Side-chain swaps in a nanobody against an actinomycete cupin

The starting design was a nanobody (VHH) modelled against a cupin type-2 domain-containing protein from Actinomycetes. It sat across several of the target's strands and loops, using its framework face as well as its CDRs. All structures and outcomes below came from computation, and none was measured at the bench.

Target sequence: MQHVTDTVTVKAPAERFTGDVYLDPVETPAEPARLASALVRFTPGARTNWHSHLNGQTLYVTEGVGLVGTRDGKVVRVRAGQVVRCPAGEEHWHGATGTTLMAHVAMVVGADGTDGTTWLEPVTDEQYSAAGDGEG

Starting nanobody: QVQLQESGGGLVQAGGSLRLSCVASGRGSKNLDIVWFRQAPGKERKFVAAIGRHLTAYAESVKGRFTISRDNAKNTVHLQMNSLKPEDTAVYYCHSYLVDEERDYWGKGTQVTVSS

The predicted pose of the binder on its target:
Amino acid sequence: MQHVTDTVTVKAPAERFTGDVYLDPVETPAEPARLASALVRFTPGARTNWHSHLNGQTLYVTEGVGLVGTRDGKVVRVRAGQVVRCPAGEEHWHGATGTTLMAHVAMVVGADGTDGTTWLEPVTDEQYSAAGDGEG
Amino acid sequence: QVQLQESGGGLVQAGGSLRLSCVASGRGSKNLDIVWFRQAPGKERKFVAAIGRHLTAYAESVKGRFTISRDNAKNTVHLQMNSLKPEDTAVYYCHSYLVDEERDYWGKGTQVTVSS
Repeated sequence: MQHVTDTVTVKAPAERFTGDVYLDPVETPAEPARLASALVRFTPGARTNWHSHLNGQTLYVTEGVGLVGTRDGKVVRVRAGQVVRCPAGEEHWHGATGTTLMAHVAMVVGADGTDGTTWLEPVTDEQYSAAGDGEG
Repeated sequence: QVQLQESGGGLVQAGGSLRLSCVASGRGSKNLDIVWFRQAPGKERKFVAAIGRHLTAYAESVKGRFTISRDNAKNTVHLQMNSLKPEDTAVYYCHSYLVDEERDYWGKGTQVTVSS
């Protein structure tokens, strides 16, 4: 058992995120466990690019209110205590709403020493605004 | 109903400081997540700083210059604005979203003007 006390917050790269997003690493993938995990904090209006995970992704929302969207136009509004499970290969994005903070733990099963993520293009302001308007 | 009221705006020279307050009142107003936004003339409203239960966040343009804090005894959130620049000139709004009501609450705004 190890009590981890030295985690350093890093700013998420602008190539993969719109707006200001901050990451606290939780776990790095290694054989045989391959778990990759981070606490991810989104400022209002901030979100991931479109992306997919080889082995899927689970999000556990820890604070605030956020949005998760898929290419078919489905949008889910999520709040603290809720879970989103994204299946393997599904292209999606997630972030805070335009007016709230959101934090979640992201969990993925990696492969070959990576987290198995395929990063795609940014979510446009038009796509993001439409997602916020379409959820109640 | 929750009400939010901003105060502390005014005219200040570049390099100066102001302290904004957002006072929450009414039923359900304790321990709200508060987000500060600002809106310059002819521009869209932009995120400035936020304070939640366990997290704080800042827009990159204000990080290191602005500090958000909570005074639970007065049910008030403060935004300390140091090293002010002319581009910080805007109306500043505080905001909260109440999940149980599925409703946004906004203050009426307070004007901050930073002169050269």

Numbering runs sequentially along each chain and follows no antibody scheme. In CDR2, the backbone of Arg53 and His54 hydrogen-bonded to target Glu63, Leu55 lay against target Arg41 and Glu63, and Ala50 met target Leu101. Framework residues Phe37 and Phe47 covered target Pro44. In CDR3, His95 and Asp104 hydrogen-bonded to target Thr99, Tyr97 rested on target Val65, Arg77 and Thr100, and Val99 touched target Arg79. Each mutant was built on the best design so far, which I call the parent.

1. The V99Y mutant was predicted to bind more strongly than the parent. Valine at this CDR3 position had reached only target Arg79. Tyrosine spread over target Val65, Arg77, Val78 and Arg79, and hydrogen-bonded to the Arg77 backbone and to Gln82. A large ring with a polar tip probably suited this patch because it could both cover surface and reach polar partners. V99Y was carried forward.

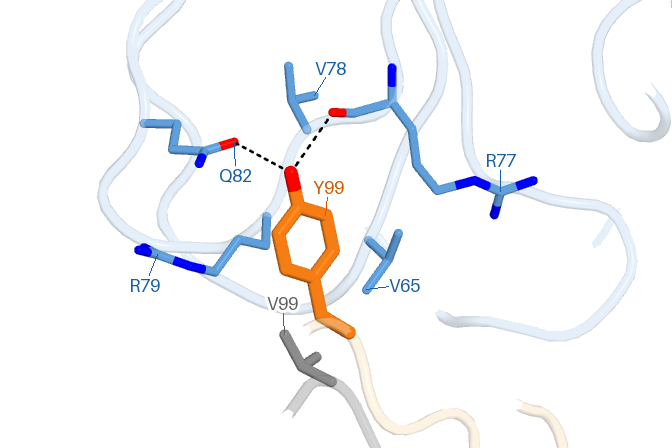
V99Y beside target Val65, Arg77, Val78, Arg79 and Gln82, with the old side chain in gray, the new one in orange and target residues in blue. In every panel, a dashed line is a polar contact in that particular model; only those that persist from model to model count as bonds in the text.

2. Our model estimated that R53H, in CDR2, left binding about the same. Both residues hydrogen-bonded to target Glu63 through the main chain, which may be why giving up arginine's charge mattered so little. The parent stayed as it was.

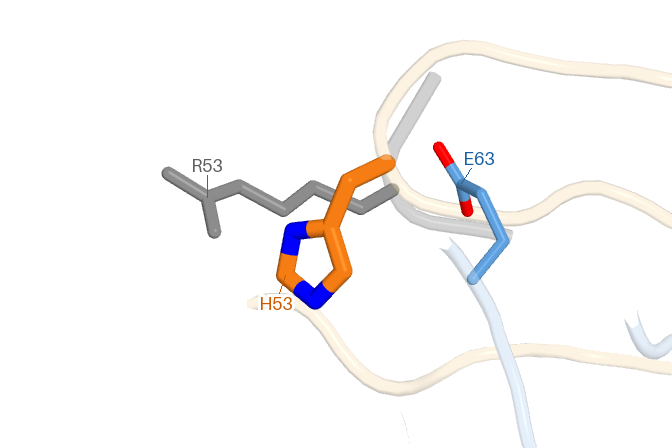
R53H next to target Glu63.

3. With Y97N, predicted engagement with the target faded sharply. The CDR3 tyrosine had lain across target Val65, Arg77 and Thr100, whereas the shorter asparagine reached only Thr100. Among other losses, the binder's Tyr99 gave up its hydrogen bond to the target Arg77 backbone. This suggests that the ring both covered target surface and helped position its neighbours. The swap was dropped.

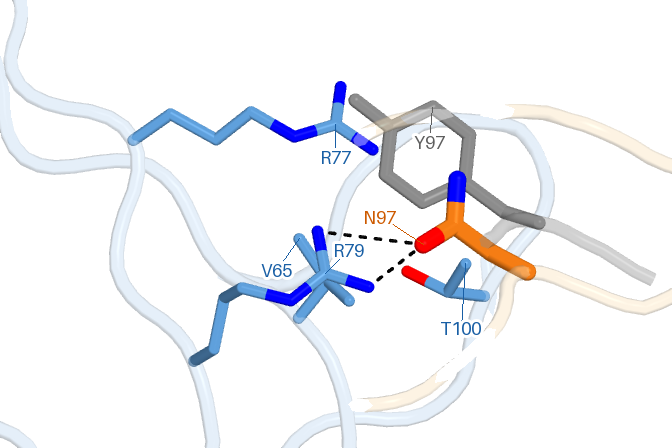
Y97N with target Val65, Arg77, Arg79 and Thr100.

4. Judged against the parent, the H54Y mutant's modelled hold on the target was neither firmer nor looser. Tyrosine kept this CDR2 position's backbone hydrogen bond to target Glu63 and added some packing against the same residue. A ring resting on a charged side chain apparently offered little, and the swap was not kept.

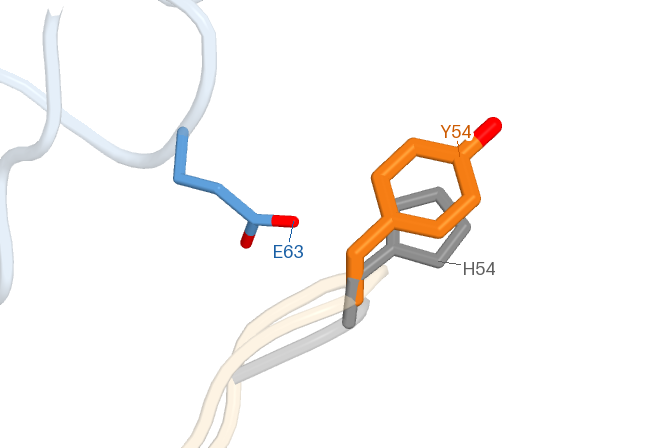
H54Y alongside target Glu63.

5. Relative to the parent, A57T seemed to favor complex formation in the model. Alanine at this CDR2 position had only grazed target Thr43 and Leu101, and threonine made similarly light contact with target Tyr22 and Thr43. The binder's His54 also settled against target Glu63, but the contacts did not clearly explain the gain. A57T joined V99Y in the parent.

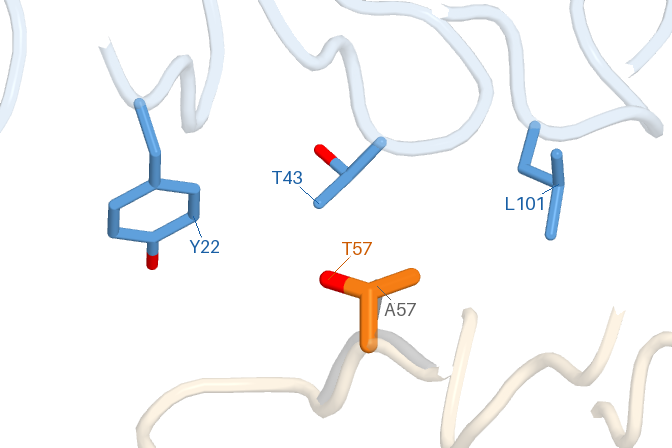
A57T among target Tyr22, Thr43 and Leu101.

6. The I51S mutant was expected to bind more weakly than the parent. Either residue only brushed target Leu101, although the binder's His54 lost its packing against target Glu63. Isoleucine here usually points into a nanobody's own core, so a small polar replacement may have left CDR2 less well supported. Ile51 was retained.

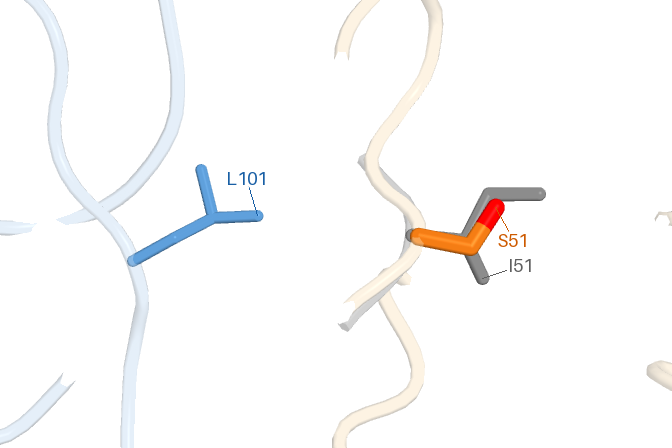
I51S near target Leu101.

7. Our model estimated that Y99H diminished binding. Histidine touched only target Arg79, much as the original valine had. Gone were tyrosine's contacts with target Val65, Arg77 and Val78 and its hydrogen bonds to the Arg77 backbone and Gln82. An aromatic ring alone was apparently not enough without tyrosine's length and hydroxyl. The parent kept Tyr99.

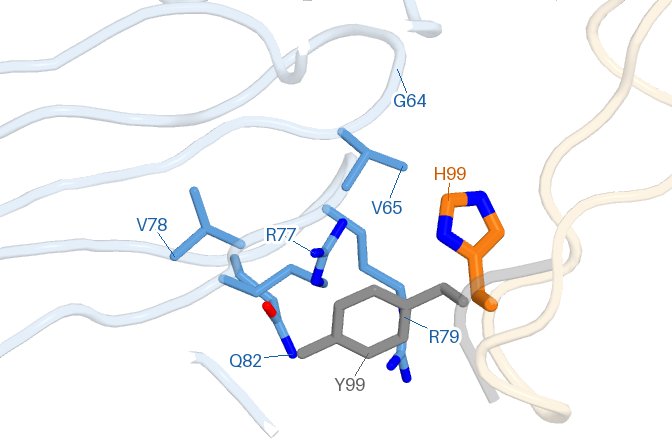
Y99H with target Gly64, Val65, Arg77, Val78, Arg79 and Gln82.

8. With L55N, computed engagement with the target faded. Leucine in CDR2 had leaned on target Arg41 and Glu63 while its backbone hydrogen-bonded to Glu63. Asparagine kept only the Arg41 contact. In this parent the more polar side chain failed to engage Glu63, which probably accounted for the loss, and the swap was set aside.

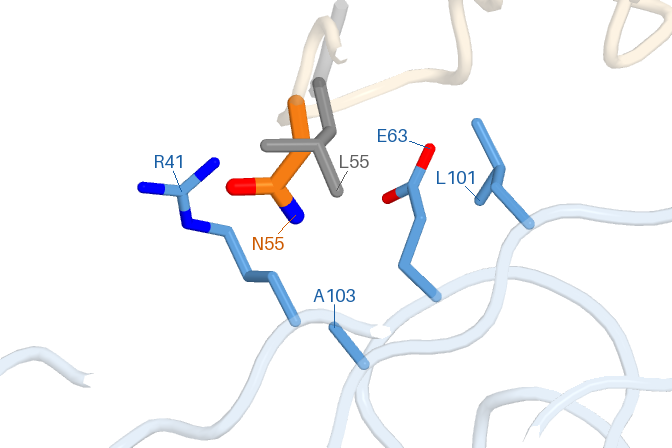
L55N with target Arg41, Glu63, Leu101 and Ala103.

9. Judged against the parent, the D104I mutant's predicted hold was looser. The CDR3 aspartate had hydrogen-bonded to target Thr99. Isoleucine, whose side chain cannot make that bond, found no lasting contact, and the binder's framework Trp106 came away from the same threonine. That loop seemed to need a polar partner here, so Asp104 stayed.

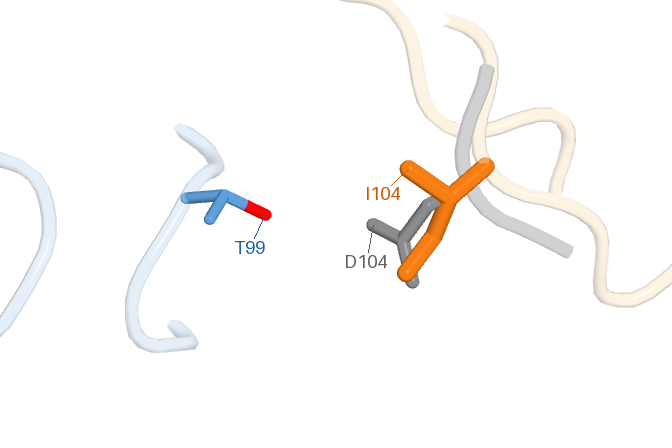
D104I beside target Thr99.

10. Relative to the parent, G52R was predicted to disfavor complex formation strongly. The CDR2 glycine had hardly touched target Glu63 and Leu101, while arginine lay against Glu63 and formed a salt bridge with it. However, the nanobody shifted on the target, and its Arg53 and His54 lost their backbone hydrogen bonds to Glu63. The likely reading is that there was no room for a long side chain, and the new charge pair could not repay the disruption. Gly52 was kept.

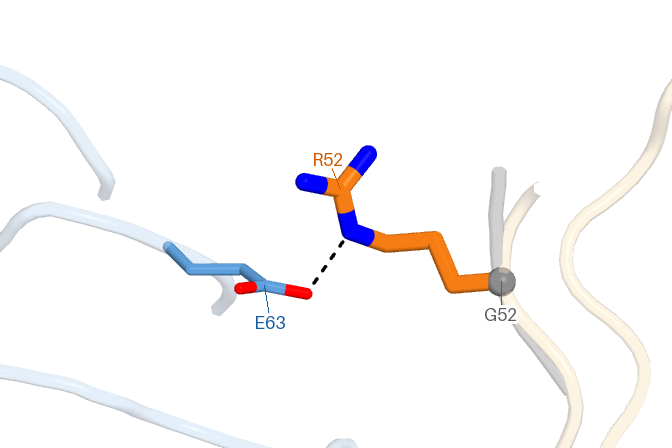
G52R and target Glu63, with the old binder laid onto the new pose.

11. The R53K mutant was predicted to bind on par with the parent. Lysine preserved the backbone hydrogen bond to target Glu63, though the binder's His54 stopped packing against that residue. Since arginine, histidine and lysine all behaved alike, position 53 seemed to contribute mainly its backbone. The parent was unchanged.

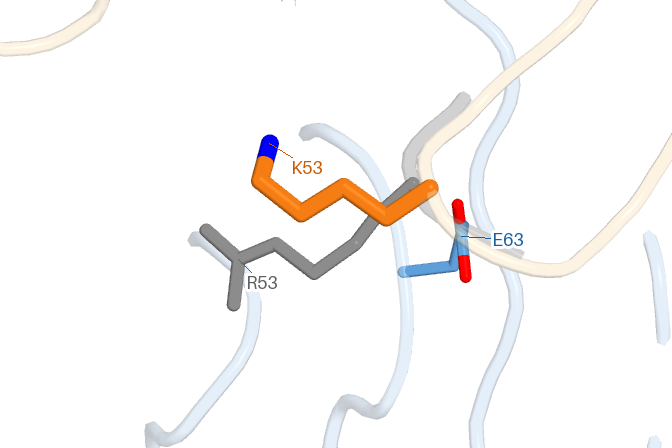
R53K next to target Glu63.

12. Our model estimated that T57Y boosted binding. Where threonine had only skimmed target Tyr22 and Thr43, tyrosine packed against target Arg41, Phe42 and Leu101 and hydrogen-bonded to Glu63. The surrounding contacts changed too. The binder's Asp33 met target Leu101, and its Tyr58 and Glu60 gained backbone hydrogen bonds to target Tyr22 and Asp20, respectively, while the losses included Glu60's salt bridge to target Lys11. The ring presumably filled space that alanine and threonine had left empty, with its hydroxyl well suited to the target's carboxylate. This mutant became the parent.

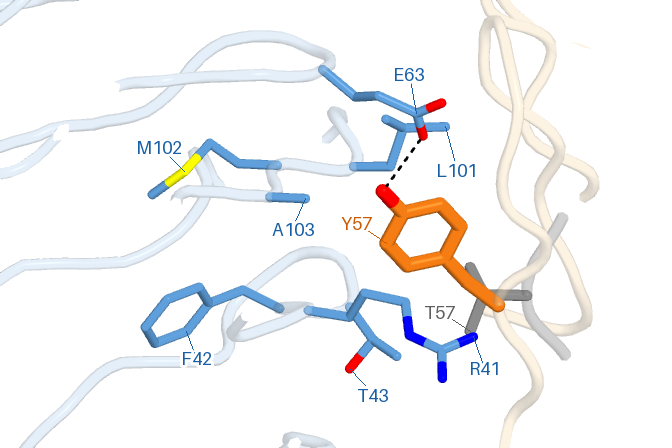
T57Y among target Arg41, Phe42, Thr43, Glu63 and Leu101.

13. With Y57R, modelled engagement with the target fell steeply. Arginine lost the ring's packing and the hydrogen bond to target Glu63, and it put a positive charge close to target Arg41. The binder's flanking Thr56 and Tyr58 also lost their backbone hydrogen bonds to target Arg41 and Tyr22. Charge repulsion probably compounded the lost packing, and Tyr57 remained.

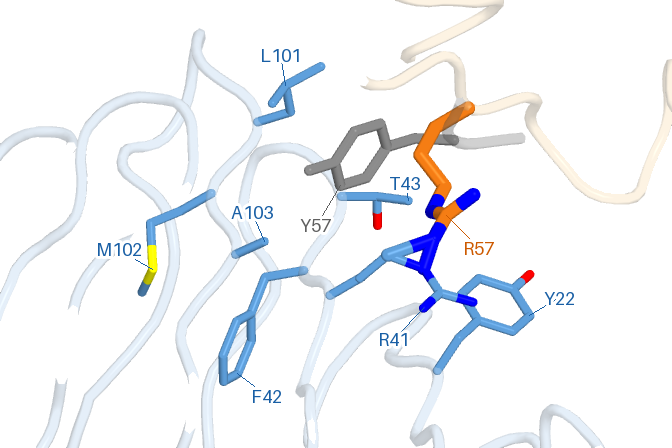
Y57R with target Tyr22, Arg41, Phe42, Thr43 and Leu101.

14. Judged against the parent, the L55K mutant's computed hold was far looser. Lysine still touched target Arg41, but it lost leucine's packing and backbone hydrogen bond to target Glu63 and made no salt bridge in exchange. On either side, the binder's His54 and Thr56 lost their backbone bonds to the target. A positive charge beside target Arg41 may have unsettled this whole stretch of CDR2. The swap was discarded.

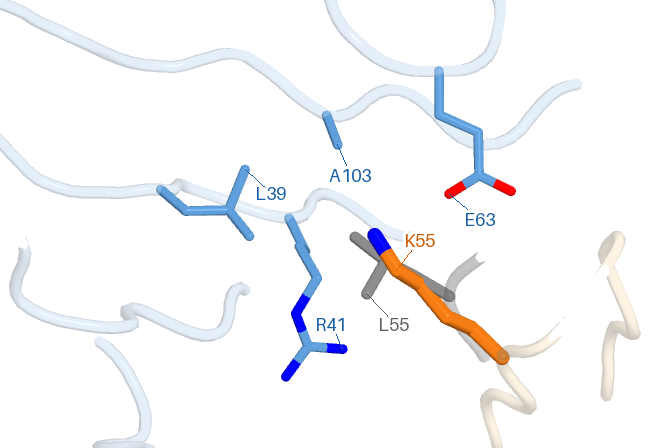
L55K with target Leu39, Arg41, Glu63 and Ala103.

15. Relative to the parent, H54V seemed to leave predicted complex formation unaffected. Valine made the same backbone hydrogen bond to target Glu63 that histidine and tyrosine had made. Such different side chains giving similar results pointed to another position that worked through its main chain. His54 was left in place.

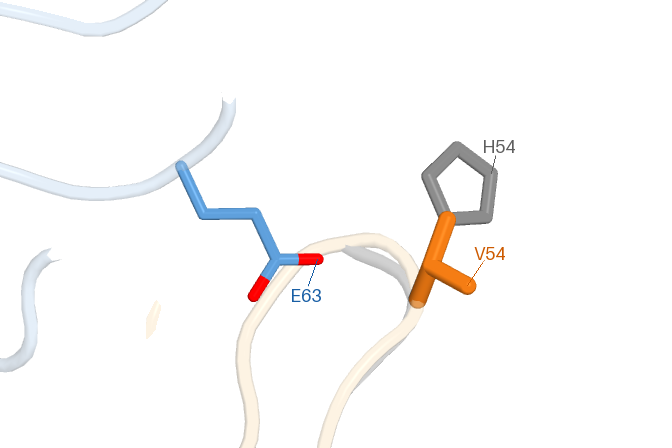
H54V alongside target Glu63.

16. The L55N mutant, now built on the parent carrying Tyr57, was expected to bind about as well as that parent. This time asparagine kept leucine's contacts with target Arg41 and Glu63, including the backbone hydrogen bond, and added a side-chain hydrogen bond to Glu63. The parent in mutant 8 differed only in having Thr57, so Tyr57 plausibly held the loop where asparagine could reach its partner. A result for one swap evidently need not carry over once a neighbour changes. With no gain, Leu55 stayed.

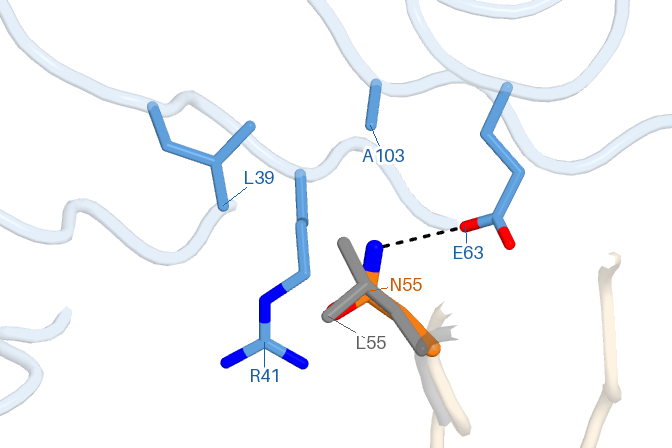
L55N with target Leu39, Arg41, Glu63 and Ala103.

17. Our model estimated that V35L, in CDR1, made no real difference to binding. In this parent, valine lay just at the edge of target Pro44, Thr99, Thr100 and Leu101. Leucine made fuller contact with Pro44, Thr100 and Leu101, but the binder's Tyr57 lost its contact with target Phe42. The gain and loss may have cancelled, and the swap was not adopted.

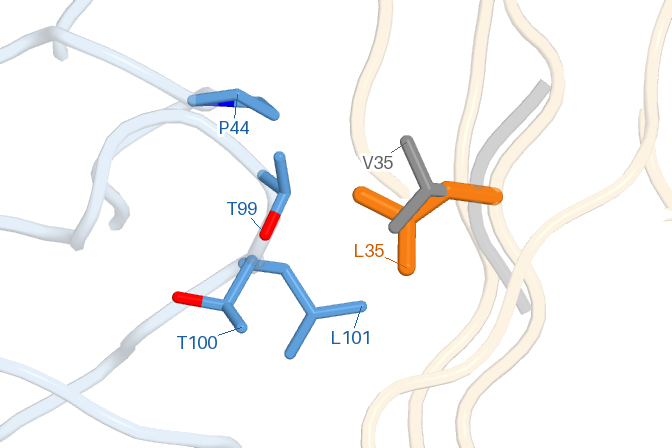
V35L among target Pro44, Thr99, Thr100 and Leu101.

The best design overall was mutant 12, which differed from the start by V99Y and A57Y, the latter reached by way of threonine. It was predicted to bind far better than the starting nanobody, and its interface was modelled with confidence.

Final nanobody: QVQLQESGGGLVQAGGSLRLSCVASGRGSKNLDIVWFRQAPGKERKFVAAIGRHLTYYAESVKGRFTISRDNAKNTVHLQMNSLKPEDTAVYYCHSYLYDEERDYWGKGTQVTVSS

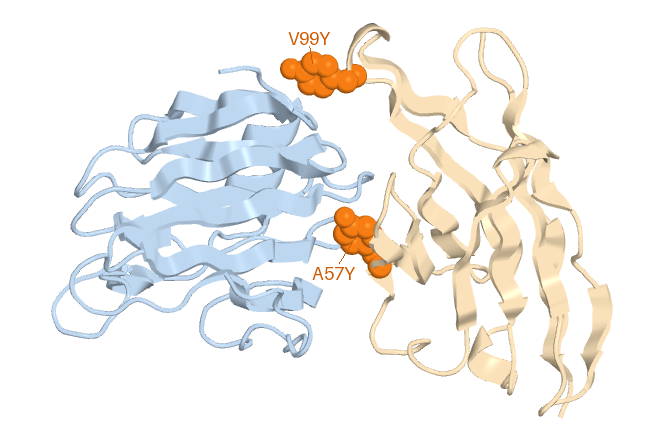
The whole final complex, with the target in pale blue, the binder in pale orange and the side chains that differ from the start as orange spheres.

As for what this target wants, the predictions favored tyrosine at binder positions 57, 97 and 99. Tyr57 covered target Arg41, Phe42 and Leu101 while hydrogen-bonding to Glu63. Tyr97 lay on target Val65 and Thr100, and Tyr99 spanned target Val65 and the strand from Arg77 to Arg79. Every alternative examined at these positions fared worse. The models also preferred a hydrogen-bonding aspartate to isoleucine at binder position 104, facing target Thr99. The binder's Phe37, Phe47 and His95 contributed contacts around target Pro44 and Thr99 but were never varied.

In CDR2, the predictions favored keeping the backbone seated against target Glu63, with a hydrophobic Ile51 and a tiny Gly52. Binder positions 53 and 54 tolerated every side chain tried, and position 35 took valine or leucine. Leucine was the dependable choice at 55, where asparagine matched it only alongside Tyr57. The things to avoid, on these predictions, were shrinking the interface tyrosines, placing positive charge at binder positions 55 or 57 near target Arg41, and gaining a salt bridge at the expense of CDR2's backbone hydrogen bonds.